Mutations in a minibinder against a CdvA-like coiled-coil protein

A lone tryptophan sits near the N-terminus of the target sequence, which comes from a CdvA-like coiled-coil domain-containing protein of a Candidatus Bathyarchaeota archaeon.

Target sequence: MTGHLWIKDFERLVESIKISNKRIQILTELVKFKRISQTTFEYLRRSYESEARNLEEGRKRLLEMLKTYFDEINQQIKSLEERIVSIETRYAIEEIDEESYKKQIEALQIVLQELIKELESVKESIAVLESSKVETQIIMEGQIISGEGREESKTIE

Starting binder, 80 residues: MSYTERLRELIEEILEAVLEAVEEEDDDALYYYSDKLQSIIEYLESKEDDDGDDDGPEAQILIDFAKRALIIIKIVMEEK

Folding the sequences together gives this model.
């Protein structure tokens, strides 16, 4: 049984990002339609944006970790495939007997298929994280919201 | 060379030696490499637990690689 601890961390992070983006959307709508005060909006906005920044840092770290996983799994796949080619070749030129060939090929193919499935899973998770945009700043339409003086709300370069 | 790169190369060398042991019907070698892979796994697991070092993802991949090599040994020895 392979280690799948990153899978649970990945699922939690993606769900947390969705919830965080939804909370920011709801907060923005509530202040826009005056269902909460500007004072309440500013207080919660800072909290929500702080949490979103933590999620963005987590997204970046997990993404780097998964890219490392992808590279390592690819190296293992390449290693096993090279060994399979060598064994097939040696069998075809009669350097190893049929019994040894079947034992080696069966064992290598079982493990190779598990690696290929793991690689596909990591690749899909990378794609999901790369497409998971974390809203880290609340921007109101036609208005620049600056809770901290000299924020970069107008630094368009 | 990082320690993870050295361990990856060691596991690959062990795998090649395992395949040679299958051809030579050298069961003593297969047991030796099985013990060696178990030691690598224990080392990697202790390193993840002890100091909060963040090379845990690379270590986990190597743990899985060593476990896959153990599966290869089990299959070729017809034990599970």
């Amino acid at each position: 049984m392979t280690g799948h601890l990153w899978i649970k961390d990945f699922e939690r992070l993606v769900e947390s990002i969705k919830i965080s983006n939804k909370r920011i959307q709801i907060l923005t709508e509530l202040v826009k339609f005056k269902r909460i005060s500007q004072t309440t909006f500013e207080y919660l906005r800072r909290s929500y944006e702080s949490e979103a920044r933590n999620l963005e840092e987590g997204r970046k770290r997990l993404l780097e970790m998964l890219k490392t996983y992808f590279d390592e799994i690819n190296q293992q796949i390449k290693s096993l495939e090279e060994r399979i080619v060598s064994i097939e070749t040696r069998y075809a030129i009669e350097e190893i007997d049929e019994e040894s060939y079947k034992k080696q090929i069966e064992a290598l193919q079982i493990v190779l298929q598990e690696l290929i499935k793991e690689l596909e899973s990591v690749k899909e998770s990378i794609a999901v994280l790369e497409s998971s945009k974390v809203e880290t700043q609340i921007i109101m339409e036609g208005q620049i919201i600056s809770g901290e003086g000299r924020e970069e709300s107008k630094t368009i370069e | 060379m990082s320690y993870t790169e050295r361990l990856r190369e060691l596991i690959e060398e062990i795998l090649e030696a395992v395949l040679e042991a299958v051809e030579e019907e050298d069961d003593d070698a297969l047991y030796y490499y099985s013990d060696k892979l178990q030691s690598i796994i224990e080392y990697l697991e202790s390193k993840e637990d002890d100091d909060g070092d963040d090379d845990g993802p690379e270590a986990q991949i190597l743990i899985d690689f060593a476990k896959r090599a153990l599966i290869i040994i089990k299959i070729v020895m017809e034990e599970k």

All structures and outcomes here are computed rather than measured. Each variant is made from the running best, initially the starting binder, and its mutations are carried forward only where stated. At the outset, the binder meets the target through its first and third helices.

Carrying D64V, in helix 3, the binder is predicted to bind like the running best. The aspartate has no stable partner, and the valine only grazes target G3, H4 and Y69. The binder shifts on the target, with no net benefit.

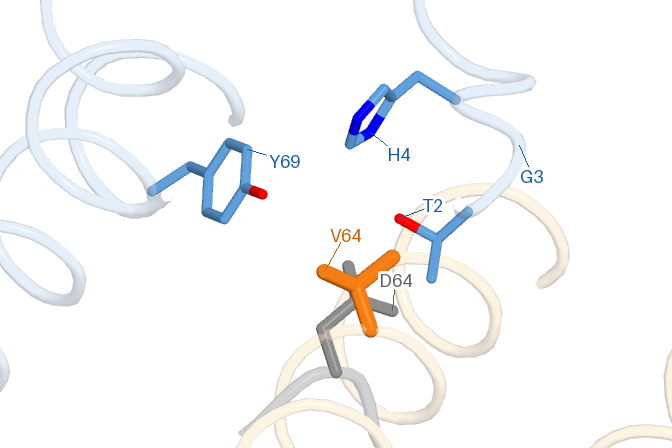
D64V beside target T2, G3, H4 and Y69, with the old side chain gray, the new one orange and target residues blue. Only one of the repeated predictions is pictured each time, with dashes for its possible hydrogen bonds; the description keeps to bonds found in a majority of the models.

The E23Y variant is set against the running best, and its predicted binding is far inferior. In helix 1, the glutamate forms a salt bridge with target R90, hydrogen-bonds to Q104 and rests against I96. The variant cannot be placed reliably; a bulky ring may not fit this largely polar patch.

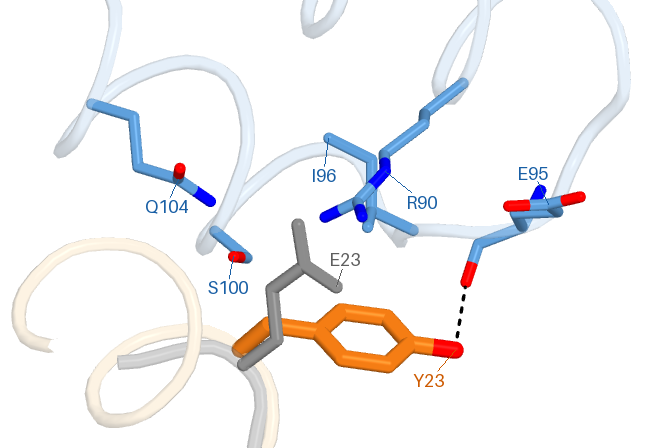
E23Y with target R90, E95, I96, S100 and Q104.

Modelled binding by the E12Y variant resembles that of the running best. This helix 1 position exchanges a backbone hydrogen bond with target R83 for packing against E72. The binder moves, bringing its L15 onto target Q76 but drawing its P57 off target Y69, and the gains and losses appear to cancel.

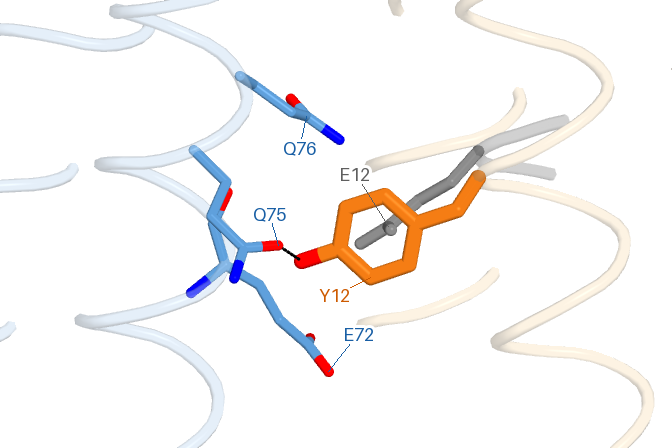
E12Y with target E72, Q75 and Q76, the old binder superposed on the new pose.

Predicted affinity for the R8E variant drops sharply. The helix 1 arginine pairs with target E72 and hydrogen-bonds to Q75, whereas the glutamate yields no dependable binding mode. Reversing the charge probably turns attraction to E72 into repulsion.

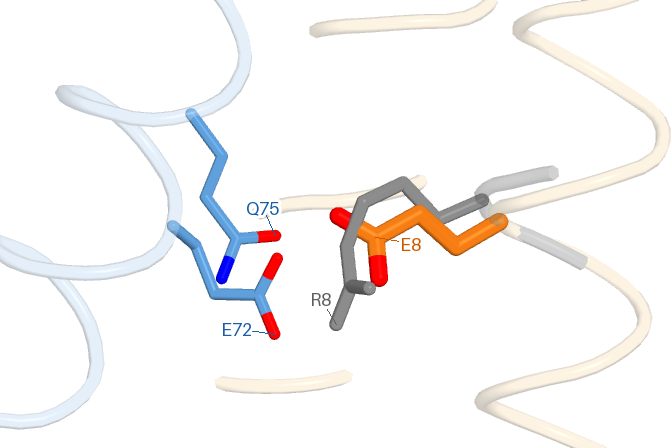
R8E with target E72 and Q75, the variant superposed on the earlier pose.

In silico, F65L should raise affinity for the target, and it becomes the running best. The helix 3 phenylalanine lies against target Q76, while the leucine meets Y69 and E72. The binder shifts, its L15 reaching target Q76 and its E16 hydrogen-bonding to target S79. Those contacts also arise with D64V and E12Y without benefit, so the gain may come from the fit of the smaller leucine itself.

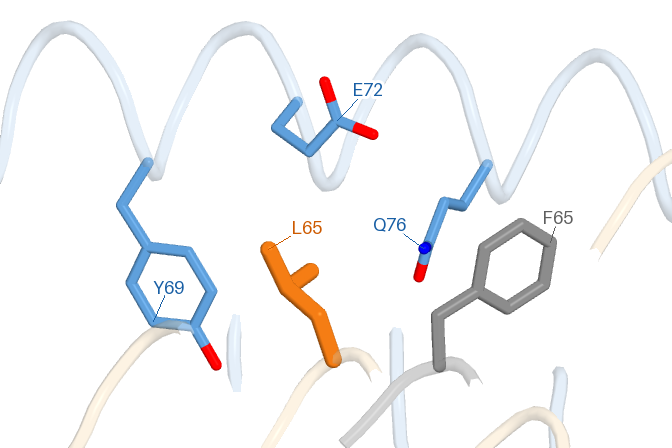
F65L with target Y69, E72 and Q76.

Versus the running best, L19Q is predicted to bind far worse. The helix 1 leucine nestles among target S79, L80, R83 and L108, and with glutamine no convincing complex emerges. A polar amide probably pays to shed water beside the target's leucines, whose side chains offer no hydrogen bonds in return.

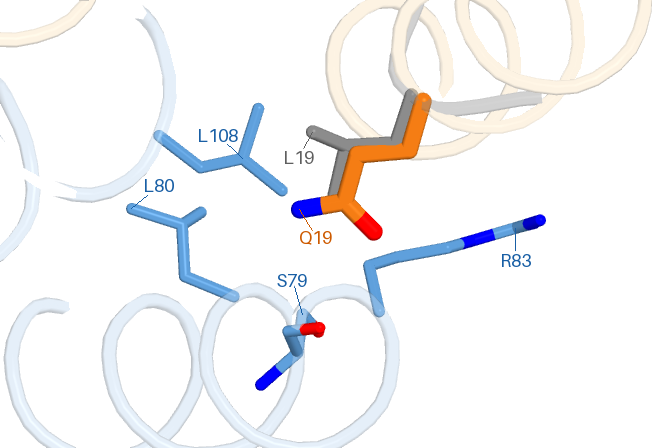
L19Q with target S79, L80, R83 and L108, the variant superposed on the earlier pose.

Carrying I61M, the binder is expected to bind better than the running best, and the mutation is kept alongside F65L. In helix 3, the isoleucine touches target W6 and Y69. Methionine retains both and adds M65 and L66, suggesting that its longer, unbranched chain reaches farther into this hydrophobic patch.

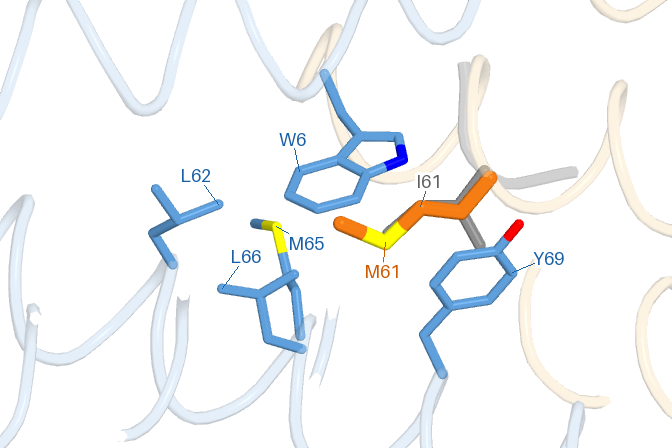
I61M with target W6, L62, M65, L66 and Y69.

Set against the running best, the E23L variant is about equal in computed binding. The glutamate by now forms salt bridges with target R83 and R90 and a hydrogen bond with S86. Leucine gives these up but packs against R83 and I87 and keeps a backbone hydrogen bond with R90, while binder E20 takes over the pairing with R83. Charge thus seems dispensable here, and the earlier tyrosine may have suffered from its size, although it was tried before the binder shifted.

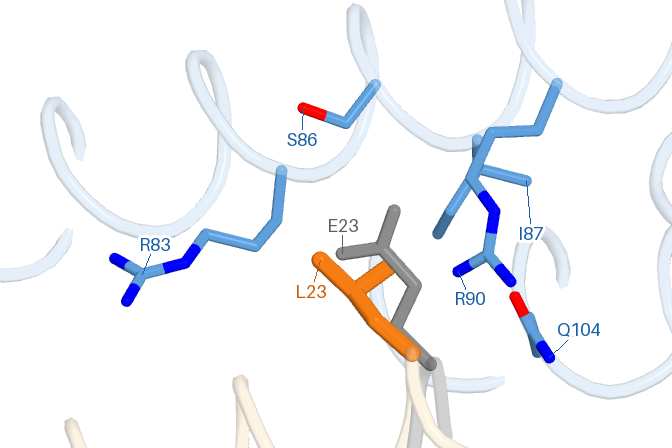
E23L with target R83, S86, I87, R90 and Q104.

Predicted binding by the variant combining P57E, D64W and L65H, all in helix 3, trails that of the running best. Binder E57 gains target W6 and M65 and loses L62, placing its negative charge near D9. Binder W64 abandons a hydrogen bond with target H4 to lie against E114, L115 and E118, and H65 loses target E72 but hydrogen-bonds to Q76. Charge repulsion or the loss of leucine could be responsible, but the effects cannot be separated.

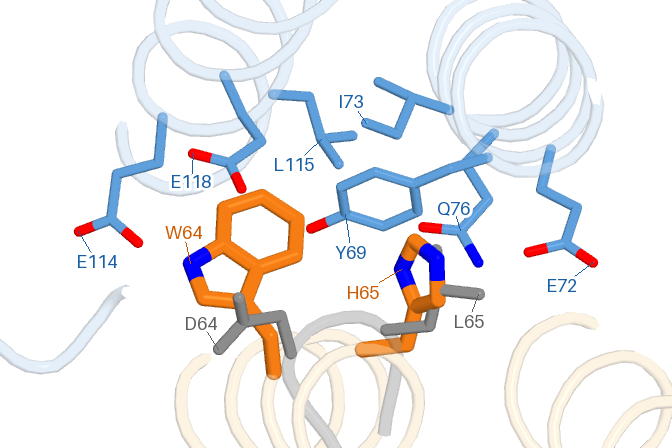
D64W and L65H with target Y69, E72, I73, Q76, E114, L115 and E118.

Predicted affinity for the S39T variant falls steeply. Neither side chain at this helix 2 position holds a target contact, yet binder L19 leaves target L108, D55 loses its salt bridge with target R61, and D64 its hydrogen bond with target H4. The added methyl group might disturb the binder's own packing, but direct contacts do not explain the result.

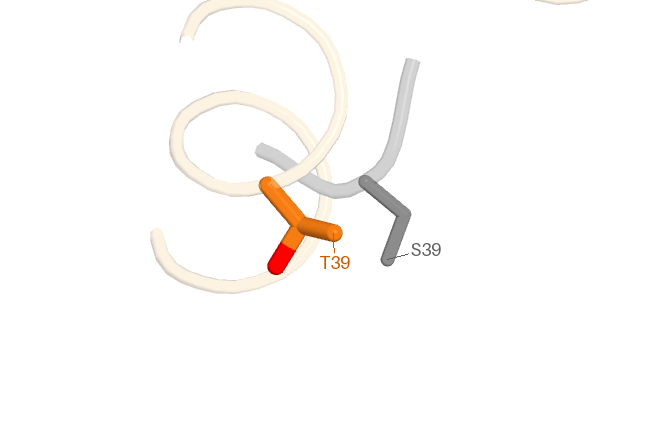
S39T, with no target residue near enough to draw.

In silico, E48I should leave affinity about where it is. The helix 2 glutamate only brushes target L5, and isoleucine finds no lasting partner. The salt bridge from binder D55 to target R61 disappears here too, apparently at little cost.

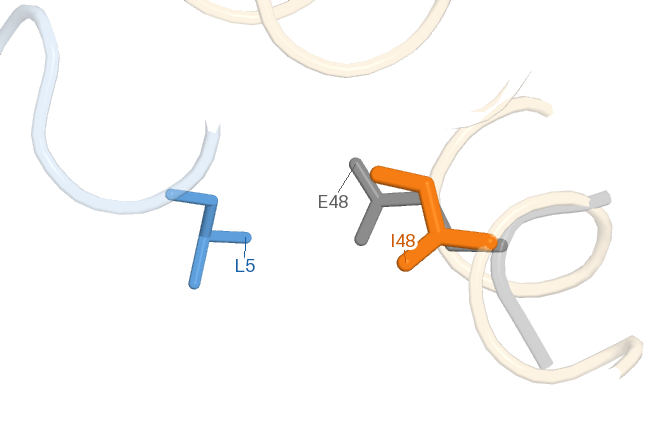
E48I with target L5.

Versus the running best, L15R is modelled as binding much worse. The helix 1 leucine rests on target Q76 and L80, and the arginine variant has no trustworthy placement. A long, charged side chain probably suits the surface around L80 poorly, echoing the result at neighboring binder position 19.

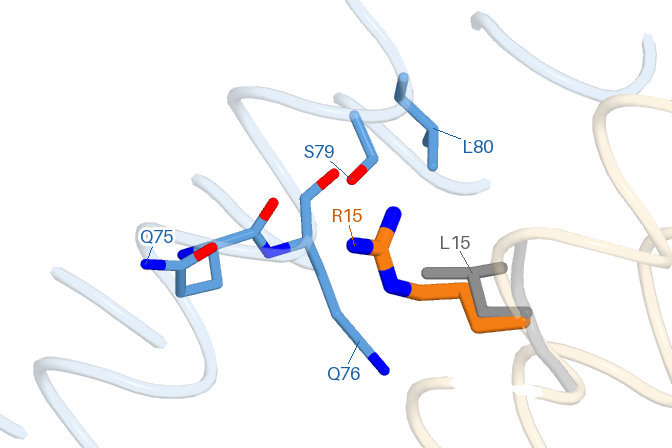
L15R with target Q75, Q76, S79 and L80, the variant superposed on the earlier pose.

Carrying D27N, E48I and Q60K, the binder is predicted to bind better than the running best, and all three are carried forward. In helix 3, Q60 touches target L5 and hydrogen-bonds to the W6 backbone. Lysine instead lies along L5, W6 and D9 and forms a salt bridge with D9, despite the nearby positive R12. Binder I63 and D64 also engage target L5, while N27 and I48, in helix 2, make no stable contact. Q60K is a plausible source of the gain, since E48I alone is neutral, but no variant isolates it.

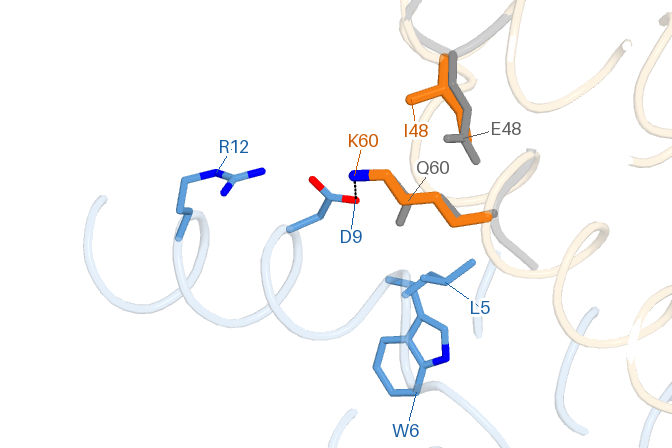
Q60K and E48I with target L5, W6, D9 and R12.

The I71K variant is set against the running best, and its predicted binding is essentially indistinguishable. The helix 3 isoleucine contacts target M1 and V111; lysine keeps V111 and pairs with E114. The new salt bridge may merely offset lost packing, including that of binder R68 on target V111.

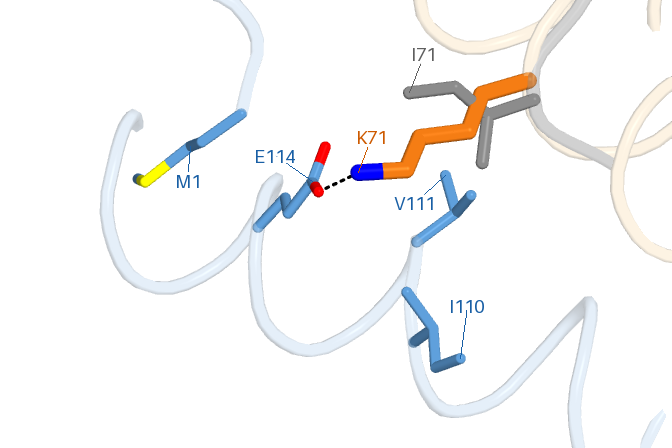
I71K with target M1, I110, V111 and E114.

Computed binding by the I75L variant resembles that of the running best. Late in helix 3, leucine keeps the isoleucine's contacts with target A107 and I110 and loses E106. This surface appears to accept either hydrophobic shape.

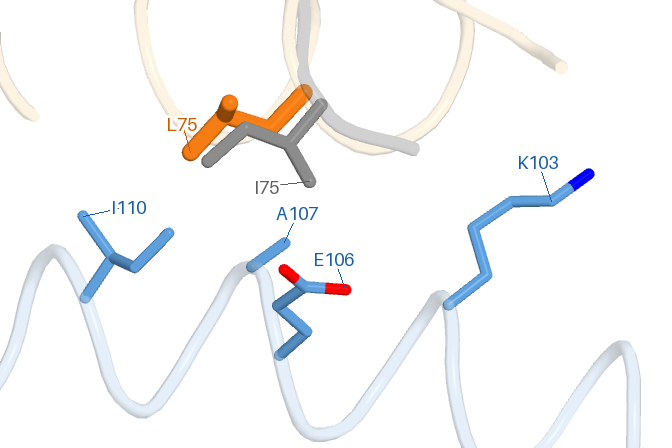
I75L with target K103, E106, A107 and I110.

Predicted affinity for the E20D variant stays about the same. The helix 1 glutamate scarcely reaches target R83, whereas the aspartate forms a salt bridge with it, as does binder E16. Binder L19 and E23 lose packing on target S79 and I87, respectively, which may cancel any electrostatic gain.

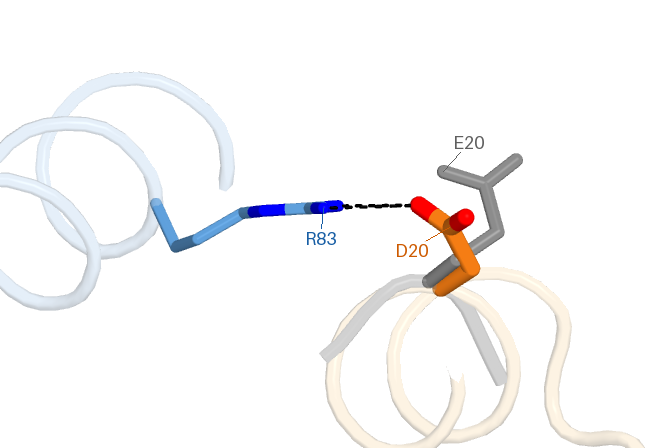
E20D with target R83.

The best design overall carries D27N, E48I, Q60K, I61M and F65L. Its interface is modelled with confidence, and its predicted binding is far better than that of the starting binder.

Final sequence: MSYTERLRELIEEILEAVLEAVEEEDNDALYYYSDKLQSIIEYLESKIDDDGDDDGPEAKMLIDLAKRALIIIKIVMEEK

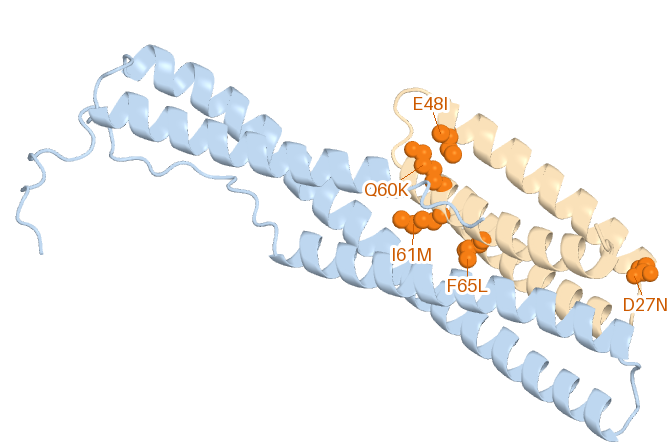
The final complex, with the target pale blue, the binder pale orange and side chains that differ from the start as orange spheres.

The predictions favor a binder that presents well-fitted hydrophobic side chains along two helices. On helix 3, they prefer methionine at 61 against target W6, M65, L66 and Y69, and leucine at 65 against Y69 and E72. On helix 1, they favor leucines at 15 and 19, facing the target stretch from Q76 to R83. Around these, the best model pairs binder K60 with target D9, R68 with target E118 and E23 with target R83, although K60 is supported only in combination and R68 is never varied. Position 23 accepts glutamate or leucine, 71 isoleucine or lysine, and 75 isoleucine or leucine, and extra salt bridges do not by themselves ensure a gain.

The predictions disfavor arginine at binder position 15, glutamine at 19, a negative charge at 8, tyrosine at 23, and the combination of P57E, D64W and L65H. They also favor keeping serine at 39, where even a small change away from the interface is costly.